The target is an excisionase family DNA binding protein from Actinomycetes: MTESEKRNTISVTRNTTLPPWLSPRELADHLGLPIQTVYRWNTTGDGPAMAKIGRHVRYRREDVDAWLTARVRSAAA

The starting binder is a nanobody (VHH): QVQLQESGGGLVQAGSSLRLACAATGSISGVILMGWYRQAPGKQRGMVAIILTGWFQAYADSVKGRFTISRDNAKNTVYLQMNSLKPEDTATYYCHAESLGGFPRDGKAADYWGQGTQVTVSS

Folding the sequences together gives this model.
């Protein structure tokens, strides 16, 4: 079995739609994690890509979706 | 350290349902993903279902529509509802968790596995 065949047997399902932009607190709430875990990712580079909007960190929905998909693909391999 | 405890396996007839549960304890603040894998004798372990949050899930195509993964965050427990079971679903089912960025601060990615629970589906 090739890597392509393994990946082709997986279907991804979403039960909700994320808002277009998320704060760190909103991201933590949607993931069901403590906000401190999301802050830790900003230091380690493990979380979704982040953007600065004024003085605040924000996450674009498409970047969160890409990050989630990558985590699932990695786990399924 | 994350500890995973599976329950709910057994012997059932084809067409029946079972519900597996996996409770996570320990350093769970970084657990971003939980899932179920299965392994039949002579086969490699394969992914069955994965859940990142209560709203983002993935399934092997062979079980989609019959199996449902869900998560109870208050109990730190994931469930696999298995409906319309077939003899080919017979396997040892393993709970899996991936931890990333949890507390304490040495939260590098780590994989944890349960001991497995047997599901046997007779024709």
């Amino acid at each position: 079995m090739t890597e392509s065949e393994k990946r082709n047997t997986i279907s991804v399902t979403r039960n909700t739609t994320l808002p277009p932009w998320l704060s760190p607190r909103e991201l933590a709430d949607h993931l069901g994690l403590p906000i401190q875990t999301v802050y830790r990712w900003n230091t380690t580079g493990d979380g979704p890509a982040m953007a600065k909007i004024g003085r605040h960190v924000r996450y674009r929905r498409e970047d969160v979706d890409a990050w989630l998909t990558a985590r699932v693909r990695s786990a399924a391999a | 350290q994350v500890q995973l405890q599976e329950s709910g396996g057994g012997l059932v007839q084809a067409g029946s349902s079972l519900r597996l549960a996996c409770a996570a304890t320990g350093s769970i603040s970084g657990v971003i993903l939980m899932g179920w894998y299965r392994q039949a004798p002579g086969k490699q372990r394969g992914m069955v279902a994965i859940i990142l949050t209560g709203w983002f899930q993935a399934y092997a195509d062979s079980v989609k529509g019959r199996f449902t993964i869900s998560r109870d965050n208050a109990k730190n427990t994931v469930y696999l509802q298995m409906n319309s079971l077939k003899p080919e679903d017979t396997a040892t089912y393993y709970c899996h968790a991936e931890s990333l960025g949890g507390f304490p601060r040495d939260g590098k990615a780590a994989d944890y596995w349960g001991q497995g629970t047997q599901v046997t589906v007779s024709s």

The site combines an extended stretch of the target, roughly T9 to T16, with a largely helical surface that includes L31, W41, L68 and V72. The nanobody meets it with all three CDR loops and a few framework residues. All structures and outcomes here come from computation, with no experimental test behind them.

Residues are numbered sequentially along each chain, not by an antibody scheme. Mutations are always in the binder, and each variant is compared with the reference, the best design so far.

Does predicted binding drop with G54N in CDR2 plus L100F and F103S in CDR3?

Result: No, it holds about steady, and the start remains the reference. Binder position 54 loses its backbone hydrogen bond to target N15, and S103 gives up phenylalanine's contact with target Q36. F100 leaves target W41 and D46 for W67 and R71, while CDR1 loses several contacts and gains one. The new packing may offset the losses.

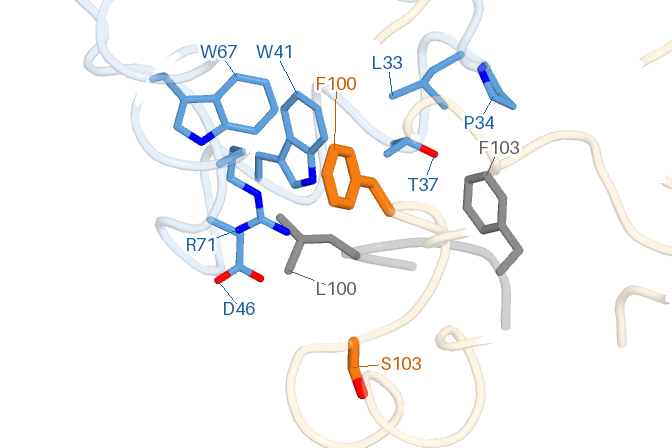
L100F and F103S near target W41, W67 and R71, with old side chains in gray, new ones in orange and target residues in blue. The close-ups each come from a single predicted structure, whose polar contacts are dashed; the text counts only contacts that most of the models share.

Is W55I, in CDR2, worth synthesizing if the goal is tighter predicted binding?

Result: No, it is predicted to bind worse. Binder W55 lies against target N15, T16, L18, H30 and L68, and hydrogen bonds to the backbones of N15 and H30. Isoleucine is smaller and has no ring NH to donate. The variant cannot be placed reliably, suggesting that this design leans on the tryptophan.

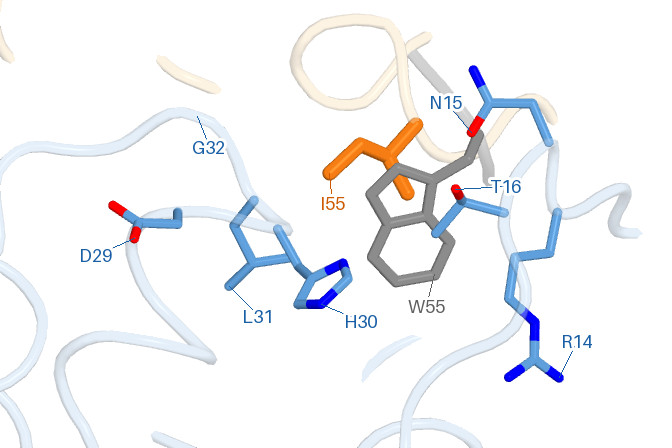
W55I with target N15, T16, H30 and L31.

How would V31F in CDR1, together with W55D, change engagement with the target?

Result: It weakens predicted engagement, and no dependable binding mode emerges. Binder V31 only grazes target L33, so it has little contact to lose. Aspartate at 55 would put a charge beside target L18 and L68, a plausible cost, though the two mutations are not separated.

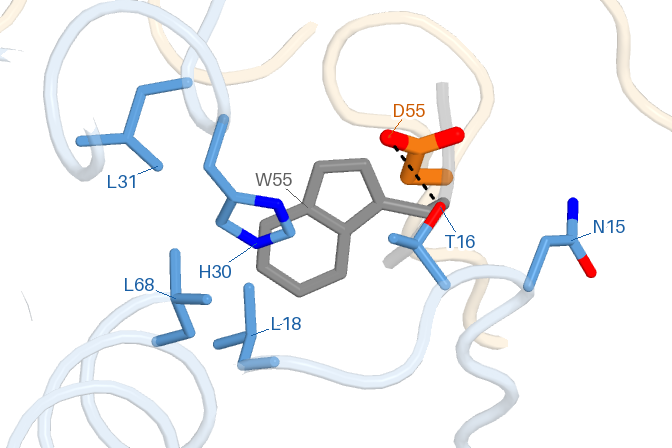
W55D with target N15, L18, H30 and L68.

Are F56S, L100V and R105T expected to keep, gain or lose binding?

Result: They are expected to lose binding, and the modelled complex is uncertain. Binder F56 in CDR2 spans target V12, R14, L68, T69 and V72, a patch that serine is too small to cover. In CDR3, V100 shortens a side chain touching target D46, and T105 removes a positive charge near target R40. Any relief from that repulsion is apparently insufficient.

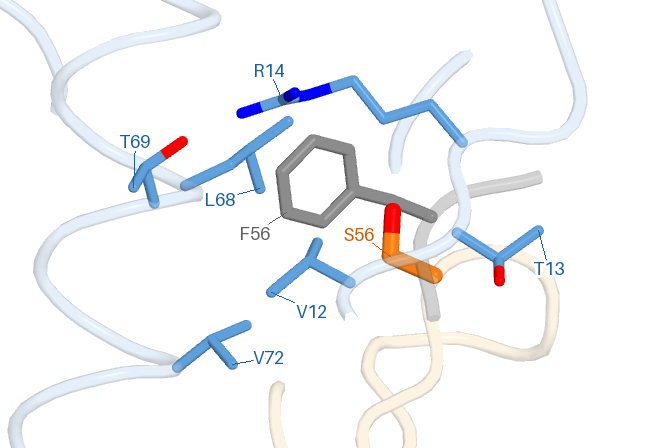
F56S with target V12, R14, L68 and V72.

Does A58G, in CDR2, lower predicted binding?

Result: Yes, it drops, leaving no trustworthy pose. Binder A58 rests its methyl group on target V12, between binder Q57 and Y59, whose backbones pair with target T13 and S11. Glycine removes that methyl and adds flexibility, either of which could unsettle the pairing.

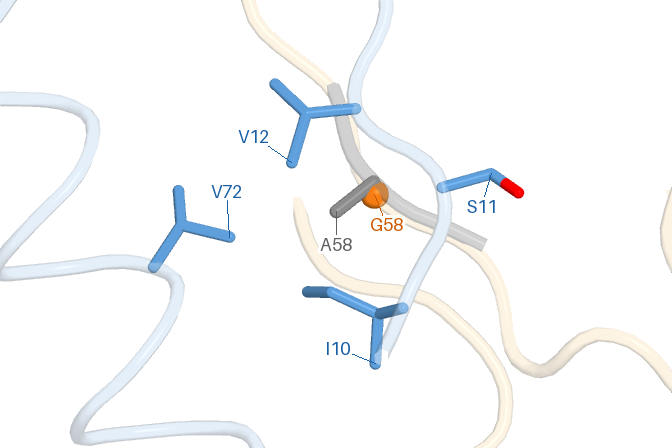
A58G with target I10, S11, V12 and V72.

Going by predicted affinity, is a variant with L33Y in CDR1 and L100F worth making?

Result: No, it is predicted to bind more weakly, and its position on the target is unresolved. Binder L33 sits against target A75, where tyrosine may be too bulky. L100F appeared earlier without a net penalty, so suspicion falls on L33Y, although the accompanying mutations differ.

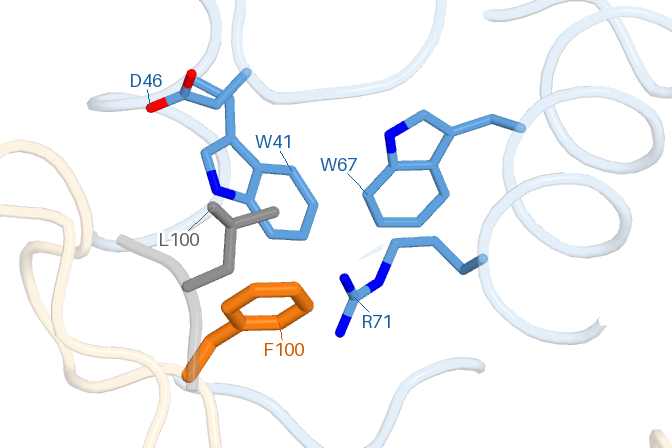
L100F with target W41, D46, W67 and R71.

What do L33M and the CDR3 mutations E98V, G101V and F103N do to engagement?

Result: They weaken it in the prediction, which finds no convincing pose. Valine cannot make binder E98's salt bridge to target R71. The other mutations alter side chains touching target A75 and Q36, and add bulk near target T37, R40 and W41. Losing the salt bridge is an obvious suspect, but it is only one change of four.

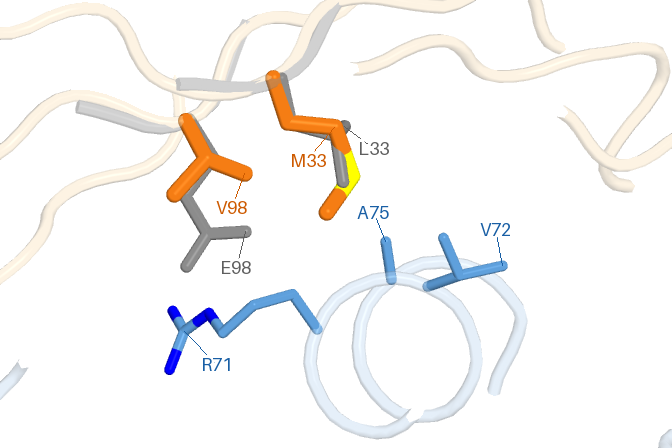
L33M and E98V, laid onto the earlier design's pose, with target R71, V72 and A75.

Are I50V and F56N in CDR2, with G102A in CDR3, expected to keep, gain or lose binding?

Result: They are predicted to lose it, with no reliable placement. Binder I50 covers target A75 and A76, while G102 only brushes target T37. Shortening I50 and making position 56 small and polar probably strips away useful hydrophobic packing.

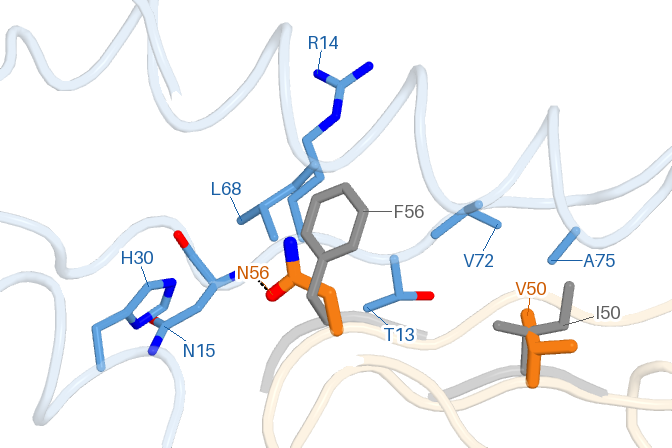
F56N and I50V with target R14, L68, V72 and A75.

Does predicted binding fall with V31Y, T53M, Q57S and D106Q, spread across the three CDRs?

Result: Yes, it falls, and the pose is uncertain. Binder T53 touches target L31, and Q57 pairs with target T13 through backbone atoms that serine retains. Binder V31 and D106 make little or no contact. These contacts do not identify a cause.

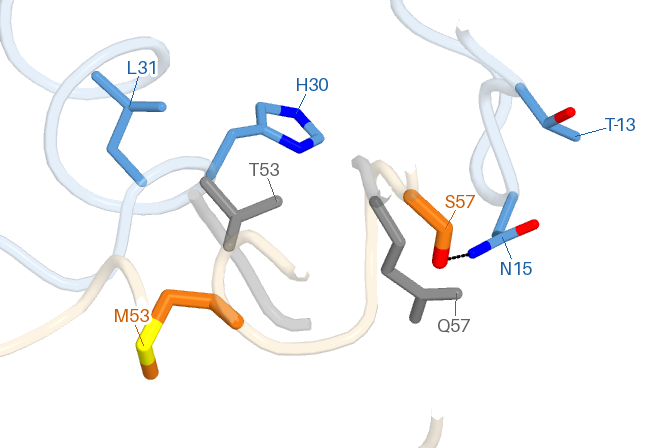
Q57S and T53M with target T13, N15, H30 and L31.

Is it worth synthesizing I32L in CDR1 with T53Q and F56M in CDR2?

Result: Yes, predicted binding improves, and this becomes the reference. Binder L32 contacts target L31 and W67, where isoleucine touched W41. Q53 keeps threonine's packing against target L31 and adds a hydrogen bond to its backbone. M56 still covers target V12, R14 and L68, though not T69 or V72, suggesting that a flexible hydrophobic chain can stand in for the ring. A few contacts elsewhere disappear, and the gain belongs to the three mutations together.

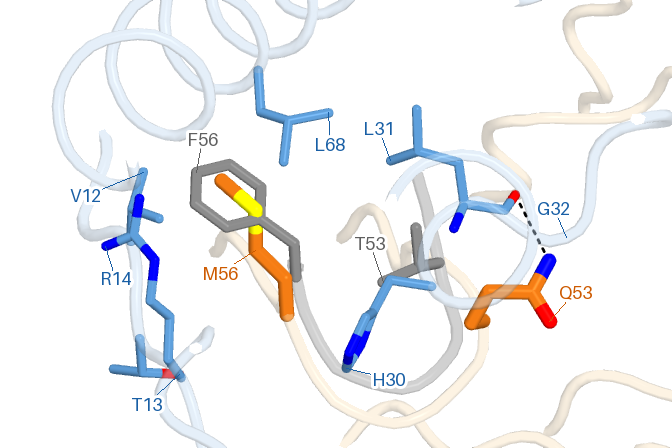
F56M and T53Q with target V12, R14, L31 and L68.

How would S29K in CDR1, G54L and L100D affect engagement?

Result: They are predicted to weaken it, so the reference stays. Binder K29 loses serine's faint contact with target G32 to P34, and L54 merely skims target N15 and T16. D100 touches target L33, abandoning leucine's contacts with W41 and W67. A carboxylate probably suits that hydrophobic surface poorly, and small gains elsewhere do not compensate.

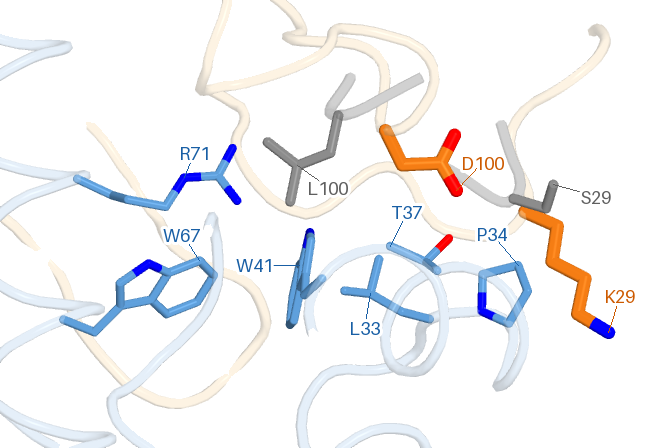
L100D and S29K with target L33, P34, W41 and W67.

Is Q53W with G102P expected to keep, gain or lose binding?

Result: The pair is expected to gain binding, and both are carried forward. Binder W53 spreads over target H30, L31 and G32, and hydrogen bonds to the backbone of target D29 instead of L31. P102 forms a backbone hydrogen bond with target R40 and may stiffen CDR3. Binder W55 now also reaches target L22 and L27, so the benefit could have several sources.

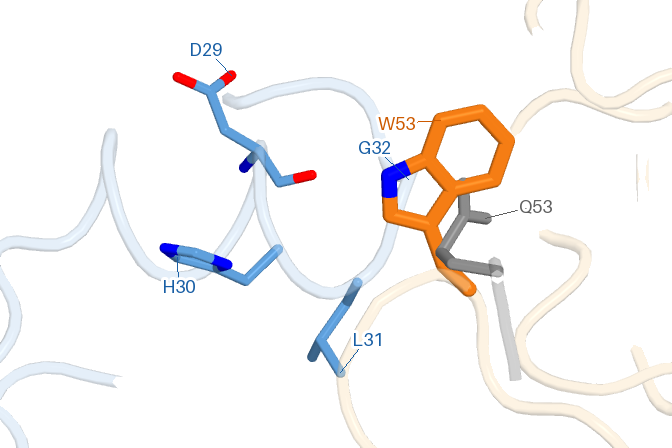
Q53W with target D29, H30, L31 and G32.

Does W55I lower predicted binding in this new reference?

Result: Yes, it drops sharply. Here binder W55 nestles among target L18, L22, L27, H30, L31, R61, V64 and L68, and hydrogen bonds to D65. Isoleucine retains only the packing on H30 and L31 and the backbone pairing with N15. Vacating that largely hydrophobic pocket probably explains the loss in this setting.

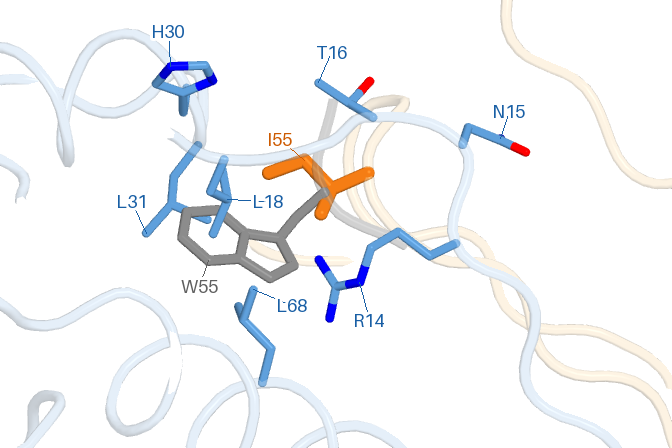
W55I with target N15, L18, H30, L31 and L68.

Is W55I worth making in combination with G30N, W53Q and L100V?

Result: Yes, it is predicted to bind more tightly, and all four enter the reference. In CDR1, binder N30 packs against target P34 and hydrogen bonds to T37, where glycine made almost no contact. Q53 regains its hydrogen bond to the backbone of target L31, and V100 touches target L33 as well as W41. I55 keeps the pairing with target N15 and contacts H30 and L68.

Since W55I alone is harmful in the same reference, its three companions must collectively change the balance. They may support a fit that depends less on the pocket, but which matters most is unknown.

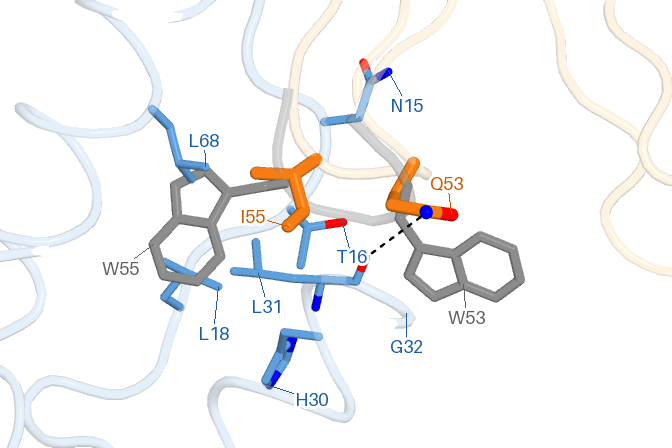
W55I and W53Q with target N15, H30, L31 and L68.

How would Q57T, in CDR2, change engagement?

Result: It strengthens predicted engagement and is carried forward. Binder T57 preserves the backbone pairing with target T13 and adds a hydrogen bond to target N15. Threonine favors extended strands and holds its hydroxyl close to the backbone, which probably suits this spot better than a long glutamine.

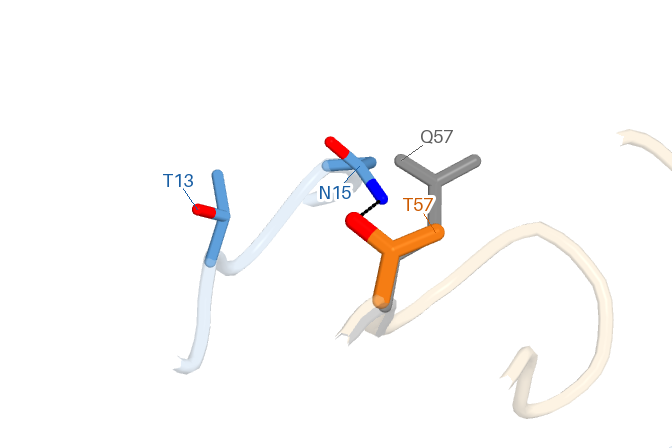
Q57T with target T13 and N15.

Are L32P in CDR1 and G107A in CDR3 expected to keep, gain or lose binding?

Result: They are predicted to lose a great deal. Binder P32 touches target L33 but gives up leucine's contacts with target L31 and W67. Nearby, binder S29 leaves target P34, and N30 loses its hydrogen bond to T37. A107 makes no steady contact, where glycine grazed target D46. Proline may distort CDR1, though it is not tested alone.

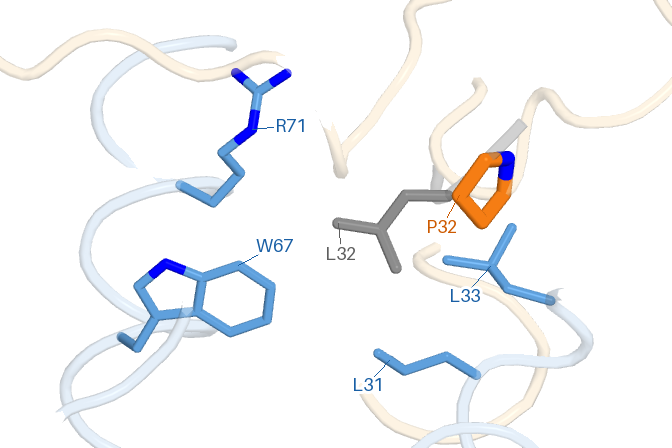
L32P with target L31, L33, W67 and R71.

The best design overall is the Q57T variant, predicted to bind far better than the start, with a confidently modelled interface. It carries G30N, I32L, T53Q, W55I, F56M, Q57T, L100V and G102P.

Its sequence is: QVQLQESGGGLVQAGSSLRLACAATGSISNVLLMGWYRQAPGKQRGMVAIILQGIMTAYADSVKGRFTISRDNAKNTVYLQMNSLKPEDTATYYCHAESVGPFPRDGKAADYWGQGTQVTVSS

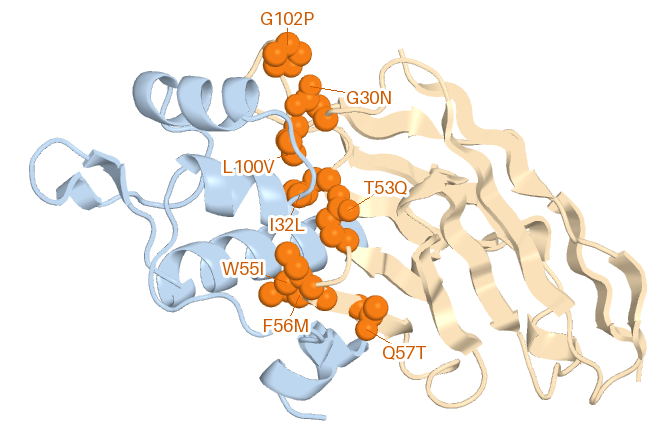
The final complex, with the target in pale blue, the binder in pale orange and side chains that differ from the start as orange spheres.

The predictions favor a binder that pairs backbones with the target's extended stretch: binder I55, T57, Y59 and D61 meet target N15, T13, S11 and T9. Along that stretch, they prefer threonine to glutamine at 57, and alanine to glycine at 58, against target V12.

The helical surface calls for hydrophobic side chains. Binder L33, I50, L52 and M56 cover target L68, V72, A75 and A76 between them. Binder L32 meets target L31 and W67, and V100 meets target L33 and W41. Polar partners complete the fit: binder N30 with target T37, Q53 with the backbone of target L31, and E98 with target R71.

Position 55 depends on context. Tryptophan is favored when it is the only residue at stake, and isoleucine succeeds only alongside N30, Q53 and V100. The predictions argue against glycine at 58 and, more tentatively because they come with other mutations, against aspartate at 55 or 100, small polar residues at 56, proline at 32, tyrosine at 33 and losing the salt bridge at 98.